# A nanobody against a bacterial phosphoribosyltransferase domain

A methionine lies on a strand of this bacterial phosphoribosyltransferase domain-containing protein, offering a flexible, nonpolar side chain to a binder. The site around it takes in neighboring strands, helical tyrosines and positively charged loops. All structures and binding effects described here were computed, and none was tested experimentally.

Target sequence: MIEIHPKEIKGSWDQGYVLDVHTISSTMIGYNEFGHPEFDTVRSPLGELVYRLKYRGERGAIPSIVEAITGFMKTSGINPDVVVPMPPSKLQRTFQPVIEVGTELAKALGITFNATSLKKSKSTPQMKDVGDFSARVATLEATFLSDRDLEGRSVLLLDDLFQSGATMNVAARTLKRQGLVKSVCALALTRTRN

Starting nanobody: QVQLQESGGGLVQAGGSLRLSCAASGHISNDYVMGWFRQAPGKEREFVGAIAWGDGSTSYADSVKDRFTISRDNAKNTVYLEMNNLKPEDTAVYYCAATLIDSAEGGPFGEIDYWGQGTQVTVSS

Here is the predicted structure of the unmutated complex.
Amino acid sequence: MIEIHPKEIKGSWDQGYVLDVHTISSTMIGYNEFGHPEFDTVRSPLGELVYRLKYRGERGAIPSIVEAITGFMKTSGINPDVVVPMPPSKLQRTFQPVIEVGTELAKALGITFNATSLKKSKSTPQMKDVGDFSARVATLEATFLSDRDLEGRSVLLLDDLFQSGATMNVAARTLKRQGLVKSVCALALTRTRN
Amino acid sequence: QVQLQESGGGLVQAGGSLRLSCAASGHISNDYVMGWFRQAPGKEREFVGAIAWGDGSTSYADSVKDRFTISRDNAKNTVYLEMNNLKPEDTAVYYCAATLIDSAEGGPFGEIDYWGQGTQVTVSS
Repeated sequence: MIEIHPKEIKGSWDQGYVLDVHTISSTMIGYNEFGHPEFDTVRSPLGELVYRLKYRGERGAIPSIVEAITGFMKTSGINPDVVVPMPPSKLQRTFQPVIEVGTELAKALGITFNATSLKKSKSTPQMKDVGDFSARVATLEATFLSDRDLEGRSVLLLDDLFQSGATMNVAARTLKRQGLVKSVCALALTRTRN
Repeated sequence: QVQLQESGGGLVQAGGSLRLSCAASGHISNDYVMGWFRQAPGKEREFVGAIAWGDGSTSYADSVKDRFTISRDNAKNTVYLEMNNLKPEDTAVYYCAATLIDSAEGGPFGEIDYWGQGTQVTVSS
């Protein structure tokens, strides 16, 4: 059983957690023969499993990741009706780690996995001045849509990495306001350092 | 969610110096590396140098080592590239980039999270 260090995260959800930091330390030590930076990186146990899954395609990490999630959920009294993944940010990837983990998590919990109700949408700018350029860009990003297939359900909203939480907040609001879900528990596997 | 904006490019004589800046418009975590790439006409984009945002450690391509220096100003969310003793072969569009250290380690640096629009540096002989 891997060790985790869960922390509560606050946002537009009813409950929110991250299970560990991703990186404990990292130092650039040079670059390899192909001109890419090299690092001496120490990750948390969960961070290492997520790294191997996401960047090395090592699906053998999934059972240990799912065990960490289910163990945490038992001790915290989290009992959702459905697992909903954050929509992938890079659709061109053939491998989607949050979808893979979410599928196996739902199977282990004996509940539904739903990757169709919550979707990213493209928004058309409406020529509204919201201040500076950065504020306008942030307003246009992370727009989501939800159908009503999850109305009244208790949702576990799953993501692999928590940074600022902006995208996850919008997703949680969308599930509540458009999807009319009963509750949202946000769960990220790891978070970036400050 | 982060926008990168380069500035400071221009025309300079061989042997001269230029300082490029790259301002970020959002939070850059200590898990990020920021860096500089360049692309000369008809060539592939190549790595110039990088700085780890957390501890400020740097790395440089051999072709620019000892002539270029990367630094950061955390308060201004800005990375700098000081280019000295410029040569005509340094002529290129210079791009600022930022990505997670994991992405830099685990795959080709081509999966960069954020790119700037580029700034032209022209070194005349």

Residues are numbered sequentially along each chain, without an antibody numbering scheme. Every substitution was in the nanobody, and each candidate was built from, and compared with, the best design so far.

## CDR1 and CDR3 contacts

The first candidate combined D31W and Y32Q in CDR1 and was predicted to bind far more weakly. The binder's Asp31 had formed a salt bridge with target Arg193, hydrogen-bonded to its backbone and packed against target Thr192, while binder Tyr32 had hydrogen-bonded to target Gln163. The candidate could not be placed reliably on the target. Losing the charge or the tyrosine's reach could each have mattered.

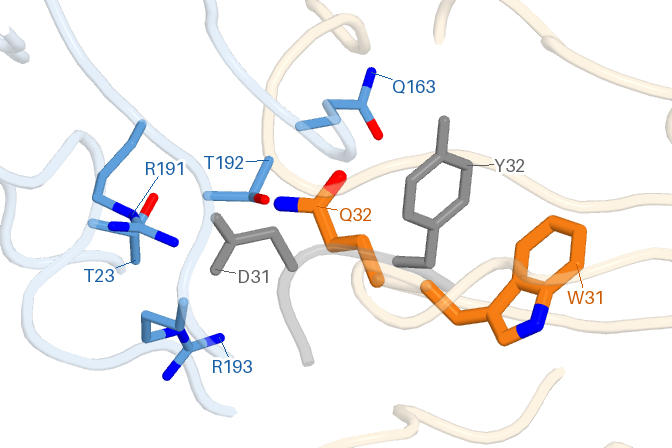
D31W and Y32Q overlaid on the earlier pose near target Gln163, Thr192 and Arg193, with old side chains gray, new ones orange and target residues blue. The close-ups each come from a single predicted structure, whose polar contacts are dashed; the text goes by what most predictions agree on, which may be fewer bonds.

Pairing D31L with I101E was predicted to impair binding severely. Leucine removed the acid facing target Arg193, and glutamate put a charge in CDR3 where isoleucine had rested against target Ser26 and Phe39. Both were plausible mismatches, but no dependable pose emerged, and their effects could not be separated.

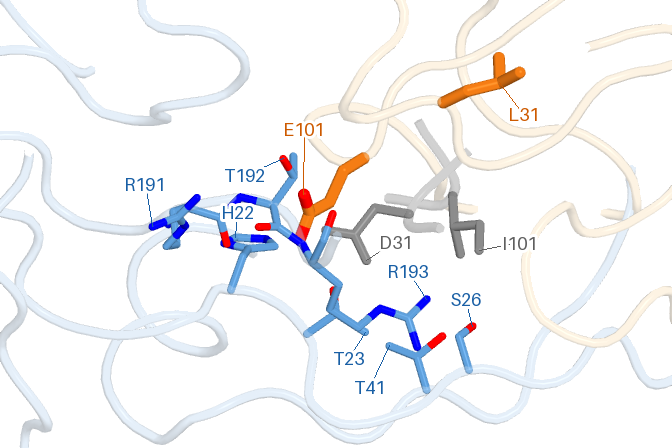
D31L and I101E overlaid on the earlier pose, with target Ser26, Thr41, Thr192 and Arg193.

S103V and G110D, both in CDR3, were together predicted to improve binding. Binder Ser103 had packed against target Tyr55, which valine only grazed, and position 110 made no lasting contact as either glycine or aspartate. The gains appeared elsewhere, including hydrogen bonds from binder Ser29 to the backbone of target Arg193 and from the backbone of binder Ala104 to target His36. A change in loop shape may have been responsible, though neither substitution could be credited alone. Both were carried forward.

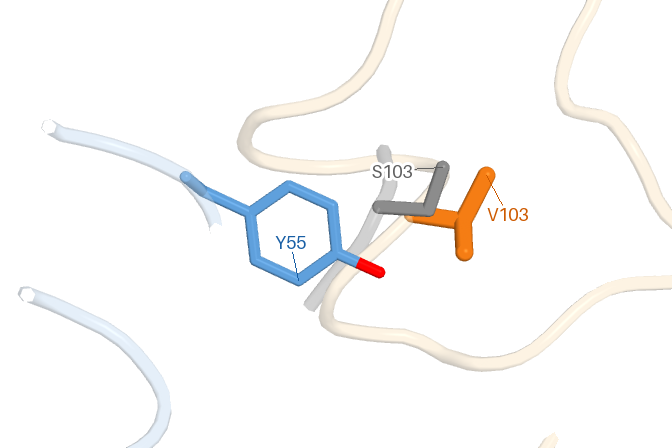
S103V beside target Tyr55.

With Y32N in CDR1, the nanobody was predicted to bind more weakly. The tyrosine's hydrogen bond to target Gln163 disappeared, and asparagine found no stable partner. The pose also moved: binder Phe47 slid from target Tyr31 and Pro37 to Gly35 and His36, and binder Ala50 left target Met28 for Pro37. Asparagine, like the glutamine tried earlier, can form hydrogen bonds but probably lacked the reach needed here.

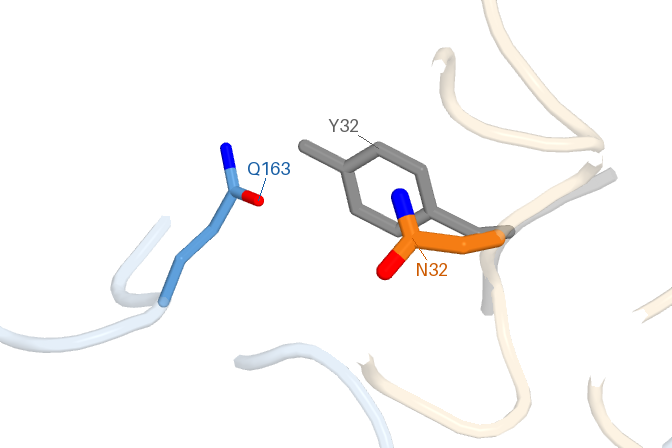
Y32N beside target Gln163.

A candidate carrying T58P in CDR2 and D102F in CDR3 was predicted to bind much more weakly. Binder Asp102 had hydrogen-bonded to target His22 and formed a salt bridge with target Arg43. Phenylalanine packed against target His22, Tyr51, Tyr55 and Leu161 but supplied neither polar interaction. Position 58 only brushed target Met28 before and after, yet neighboring Ser59 lost its hydrogen bond to the backbone of target Gly30. The missing acid and a proline-constrained backbone could both have contributed.

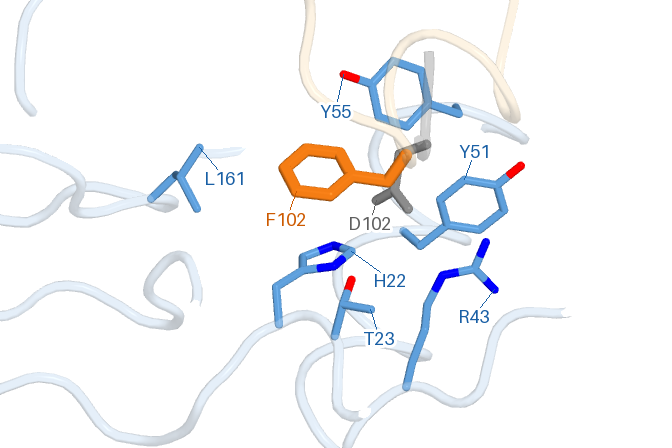
D102F among target His22, Arg43, Tyr51, Tyr55 and Leu161.

## Around target Met28 and Tyr55

The conservative CDR2 substitution I51V was predicted to improve binding. Isoleucine and valine alike made only glancing contact with target Met28, but binder Val33 now packed against that methionine. The slightly smaller residue may have let its neighbors settle closer to the target, an indirect effect. Val51 was kept in the best design so far.

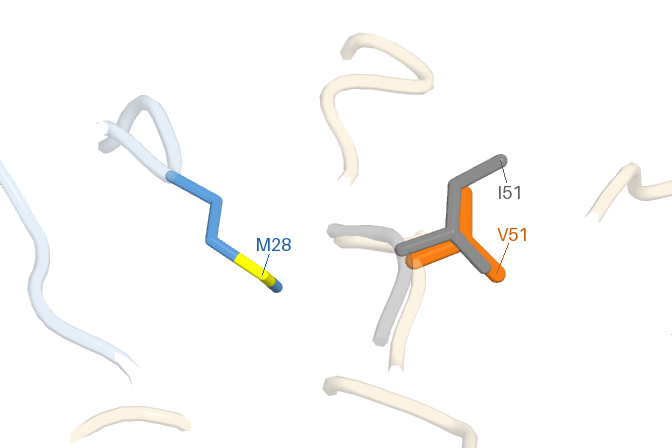
I51V beside target Met28.

D102W, made alone in CDR3, was predicted to impair binding. Tryptophan spread across target His22, Thr23, Tyr51, Tyr55, Leu161 and Thr192, but gave up the aspartate's hydrogen bond to His22 and salt bridge with target Arg43. Binder Leu100 also lost its contact with target Leu161. As with phenylalanine, broader packing apparently could not replace a well-placed negative charge.

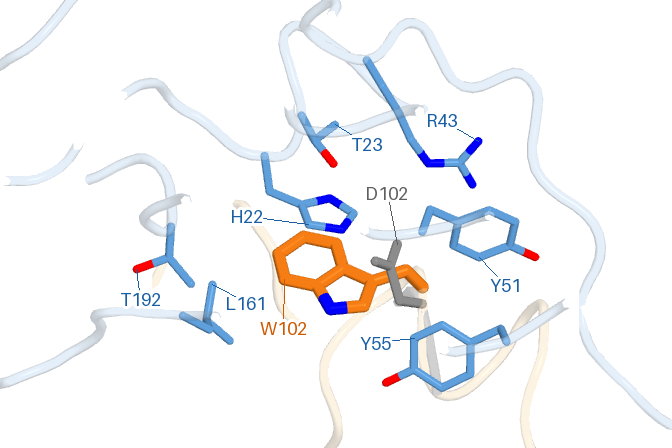
D102W with target His22, Thr23, Arg43, Tyr51, Tyr55, Leu161 and Thr192.

For S57I in CDR2, the prediction was much weaker binding. The serine had lain against target Met28 and hydrogen-bonded to its backbone, and the model gave no trustworthy pose once it was replaced. Isoleucine might seem a natural partner for methionine, but it has no hydroxyl and was probably too bulky so close to the target's main chain.

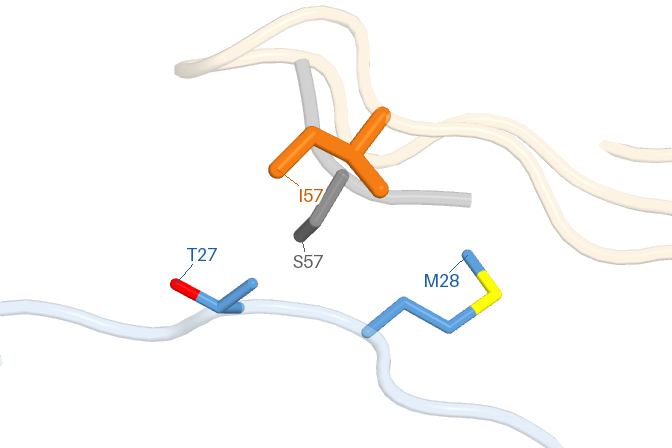
S57I near target Thr27 and Met28.

## CDR3 and the target strands

The CDR3 substitution A104M was predicted to improve binding greatly. Alanine had touched target Phe39, whereas methionine packed against both Phe39 and Pro37, although the backbone hydrogen bond to target His36 was lost. Binder Phe109 gained contact with target Pro37, binder Glu105 with target Tyr51, and binder Ser57 with target Thr27. A long, flexible, nonpolar side chain probably covered the proline and aromatic rings more fully than a methyl group could. This candidate became the best design so far.

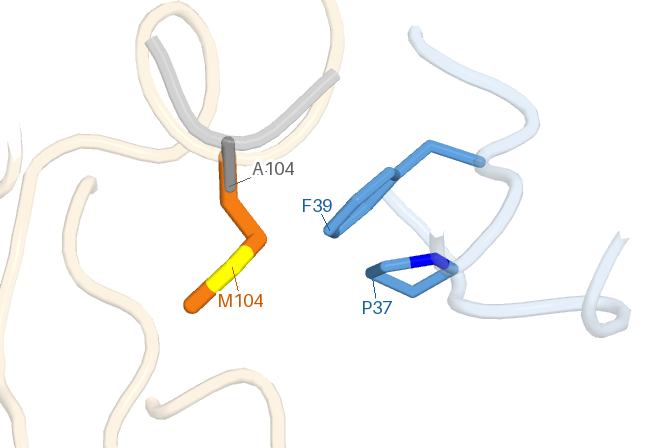
A104M against target Pro37 and Phe39.

The D102G candidate was predicted to bind far more weakly, and its placement on the target was uncertain. Glycine left no side chain to pair with target Arg43 and His22 or to lie against target Tyr51 and Tyr55, and it may have loosened CDR3. Since both large and small replacements fared poorly, the missing carboxylate was the likeliest shared cause.

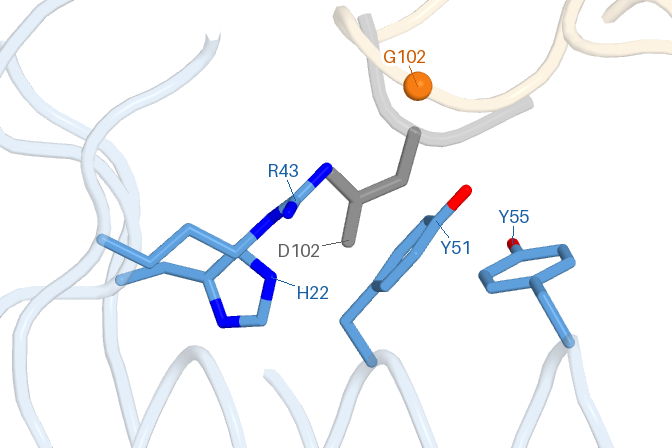
D102G overlaid on the earlier pose, with target His22, Arg43, Tyr51 and Tyr55.

## CDR2 at the target strands

S59W was predicted to impair binding heavily. The serine had packed on target Met28 and hydrogen-bonded to the backbone of target Gly30. Tryptophan lost that bond while touching target Met28, Tyr31, Pro37 and Phe39, and the nanobody shifted. Binder Phe47 came away from target Tyr31 and Pro37, and binder Val33 from target Phe39. Despite some new contacts elsewhere, the large ring seemed to displace groups that already fitted this surface.

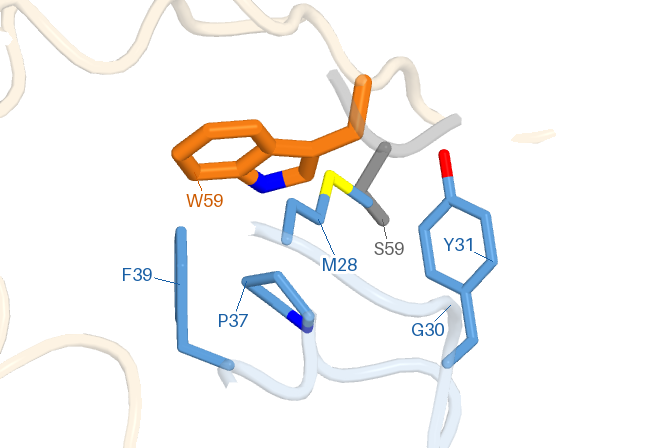
S59W with target Met28, Gly30, Tyr31, Pro37 and Phe39.

Replacing alanine with leucine in A50L gave a candidate predicted to bind more weakly. Both side chains rested on target Met28, so the extra bulk brought no new partner. Meanwhile binder Ala52 lost contact with that methionine, and binder Phe109 with target Pro37. Leucine probably crowded an area that alanine had filled adequately.

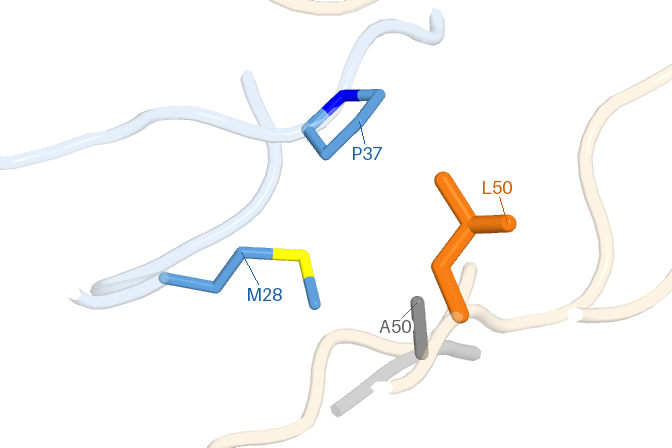
A50L near target Met28 and Pro37.

## Near target Arg193 and Phe39

On its own, D31H in CDR1 was predicted to impair binding sharply, and it yielded no reliable pose. Histidine can form hydrogen bonds, but it cannot reproduce the aspartate's salt bridge with target Arg193, and its ring may not fit beside target Thr192. Together with the tryptophan and leucine candidates, this suggested a need for a compact acid at binder position 31.

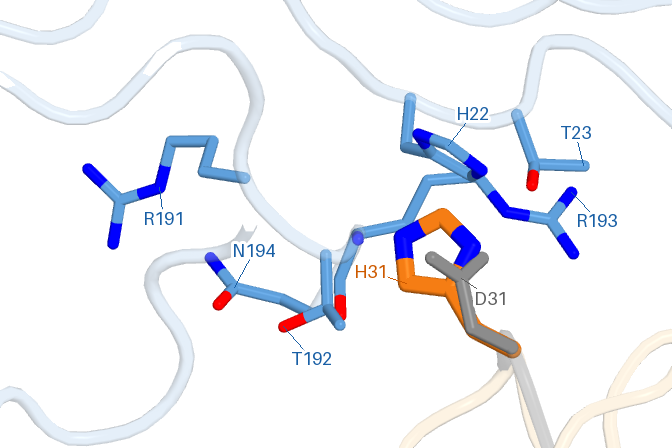
D31H overlaid on the earlier pose, near target Thr192, Arg193 and Asn194.

I101P in CDR3 was predicted to bind much more weakly. Isoleucine had spanned target Ser26 and Phe39, while proline touched only Phe39. Binder Glu105 also lost its hydrogen bond to target Thr41 and its packing on target Tyr51, and new backbone hydrogen bonds elsewhere did not make up for this. Proline may have bent the loop and, like the earlier glutamate, failed to supply isoleucine's nonpolar bulk.

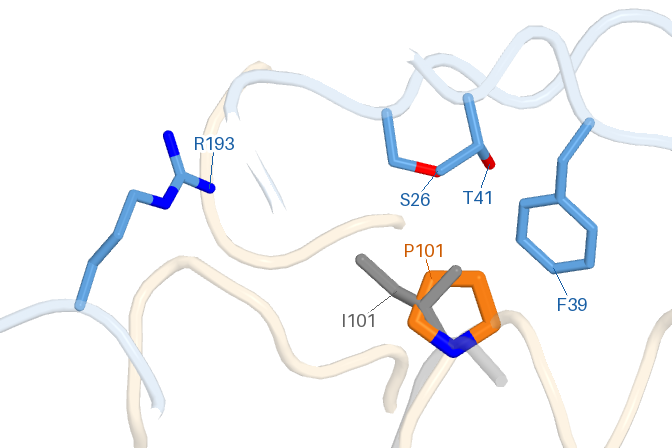
I101P with target Ser26, Phe39 and Thr41.

## Between target Met28 and Phe39

Combining V33A in CDR1 with the reversion V51I was predicted to impair binding substantially. Binder Val33 had packed against both target Met28 and Phe39, but alanine merely skimmed Met28. Position 51 stayed at the fringe of that methionine, and binder Ala52 lost contact with it. The shorter side chain probably left a gap, although restoring isoleucine also undid an earlier predicted gain, so the loss could not be assigned to V33A alone.

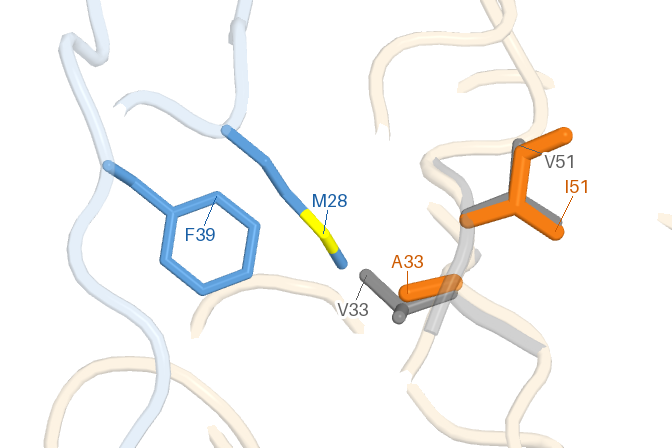
V33A and V51I with target Met28 and Phe39.

With V33S as the only substitution, the nanobody was predicted to bind far more weakly. No convincing pose was found once a small polar residue replaced the valine that had bridged target Met28 and Phe39. Serine and alanine both lack valine's branched hydrocarbon surface, which suggested that this spot needed nonpolar filling.

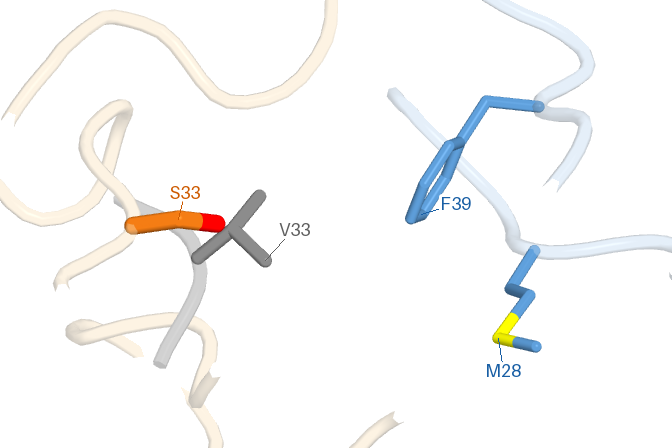
V33S near target Met28 and Phe39.

S57R in CDR2 was predicted to impair binding severely. Serine had fitted against target Thr27 and Met28 while hydrogen-bonding to the Met28 backbone, and the arginine candidate had no well-defined pose. Arginine and isoleucine differ widely in chemistry but are both larger than serine, so limited room and the loss of its short hydroxyl were the likely common explanation.

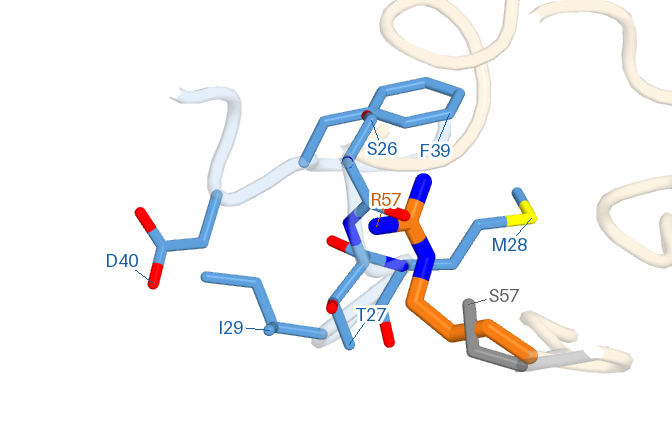
S57R overlaid on the earlier pose, with target Thr27, Met28, Phe39 and Asp40.

## The resulting interface

The best design overall carried I51V, S103V, A104M and G110D. It was predicted to bind far more tightly than the starting nanobody, and its interface was modeled with confidence.

Final nanobody: QVQLQESGGGLVQAGGSLRLSCAASGHISNDYVMGWFRQAPGKEREFVGAVAWGDGSTSYADSVKDRFTISRDNAKNTVYLEMNNLKPEDTAVYYCAATLIDVMEGGPFDEIDYWGQGTQVTVSS

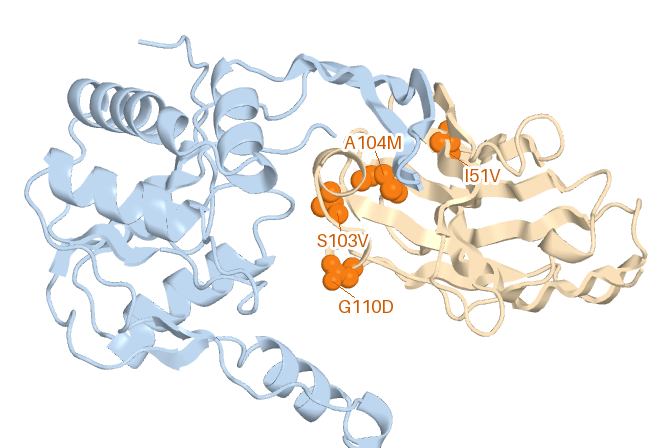
The final complex, with the target pale blue, the binder pale orange and side chains that differ from the start shown as orange spheres.

The predictions favored nonpolar side chains of suitable size over the target's Met28, Pro37 and Phe39. On the binder, that meant valine at 33, isoleucine at 101 and methionine at 104, the clearest single gain. In CDR2 they favored small residues: alanine at 50, valine at 51, and serines at 57 and 59 to hydrogen-bond with the target backbone. Val103 and Asp110 were supported only as a pair.

Around that patch, the models favored acids facing the target's arginines, with binder Asp31 at target Arg193 and binder Asp102 at target Arg43 and His22. Binder Tyr32 supplied the reach to target Gln163. Binder Glu105 and Glu111 also formed salt bridges, with target Arg43 and Arg93 respectively, but were never varied.

The predictions argued against removing either aspartate, shortening Tyr32 or Val33, putting proline at 101, or adding bulk at 50, 57 or 59. A larger side chain was favored where it extended existing nonpolar packing, but not where it cost a salt bridge or pushed its neighbors off the target.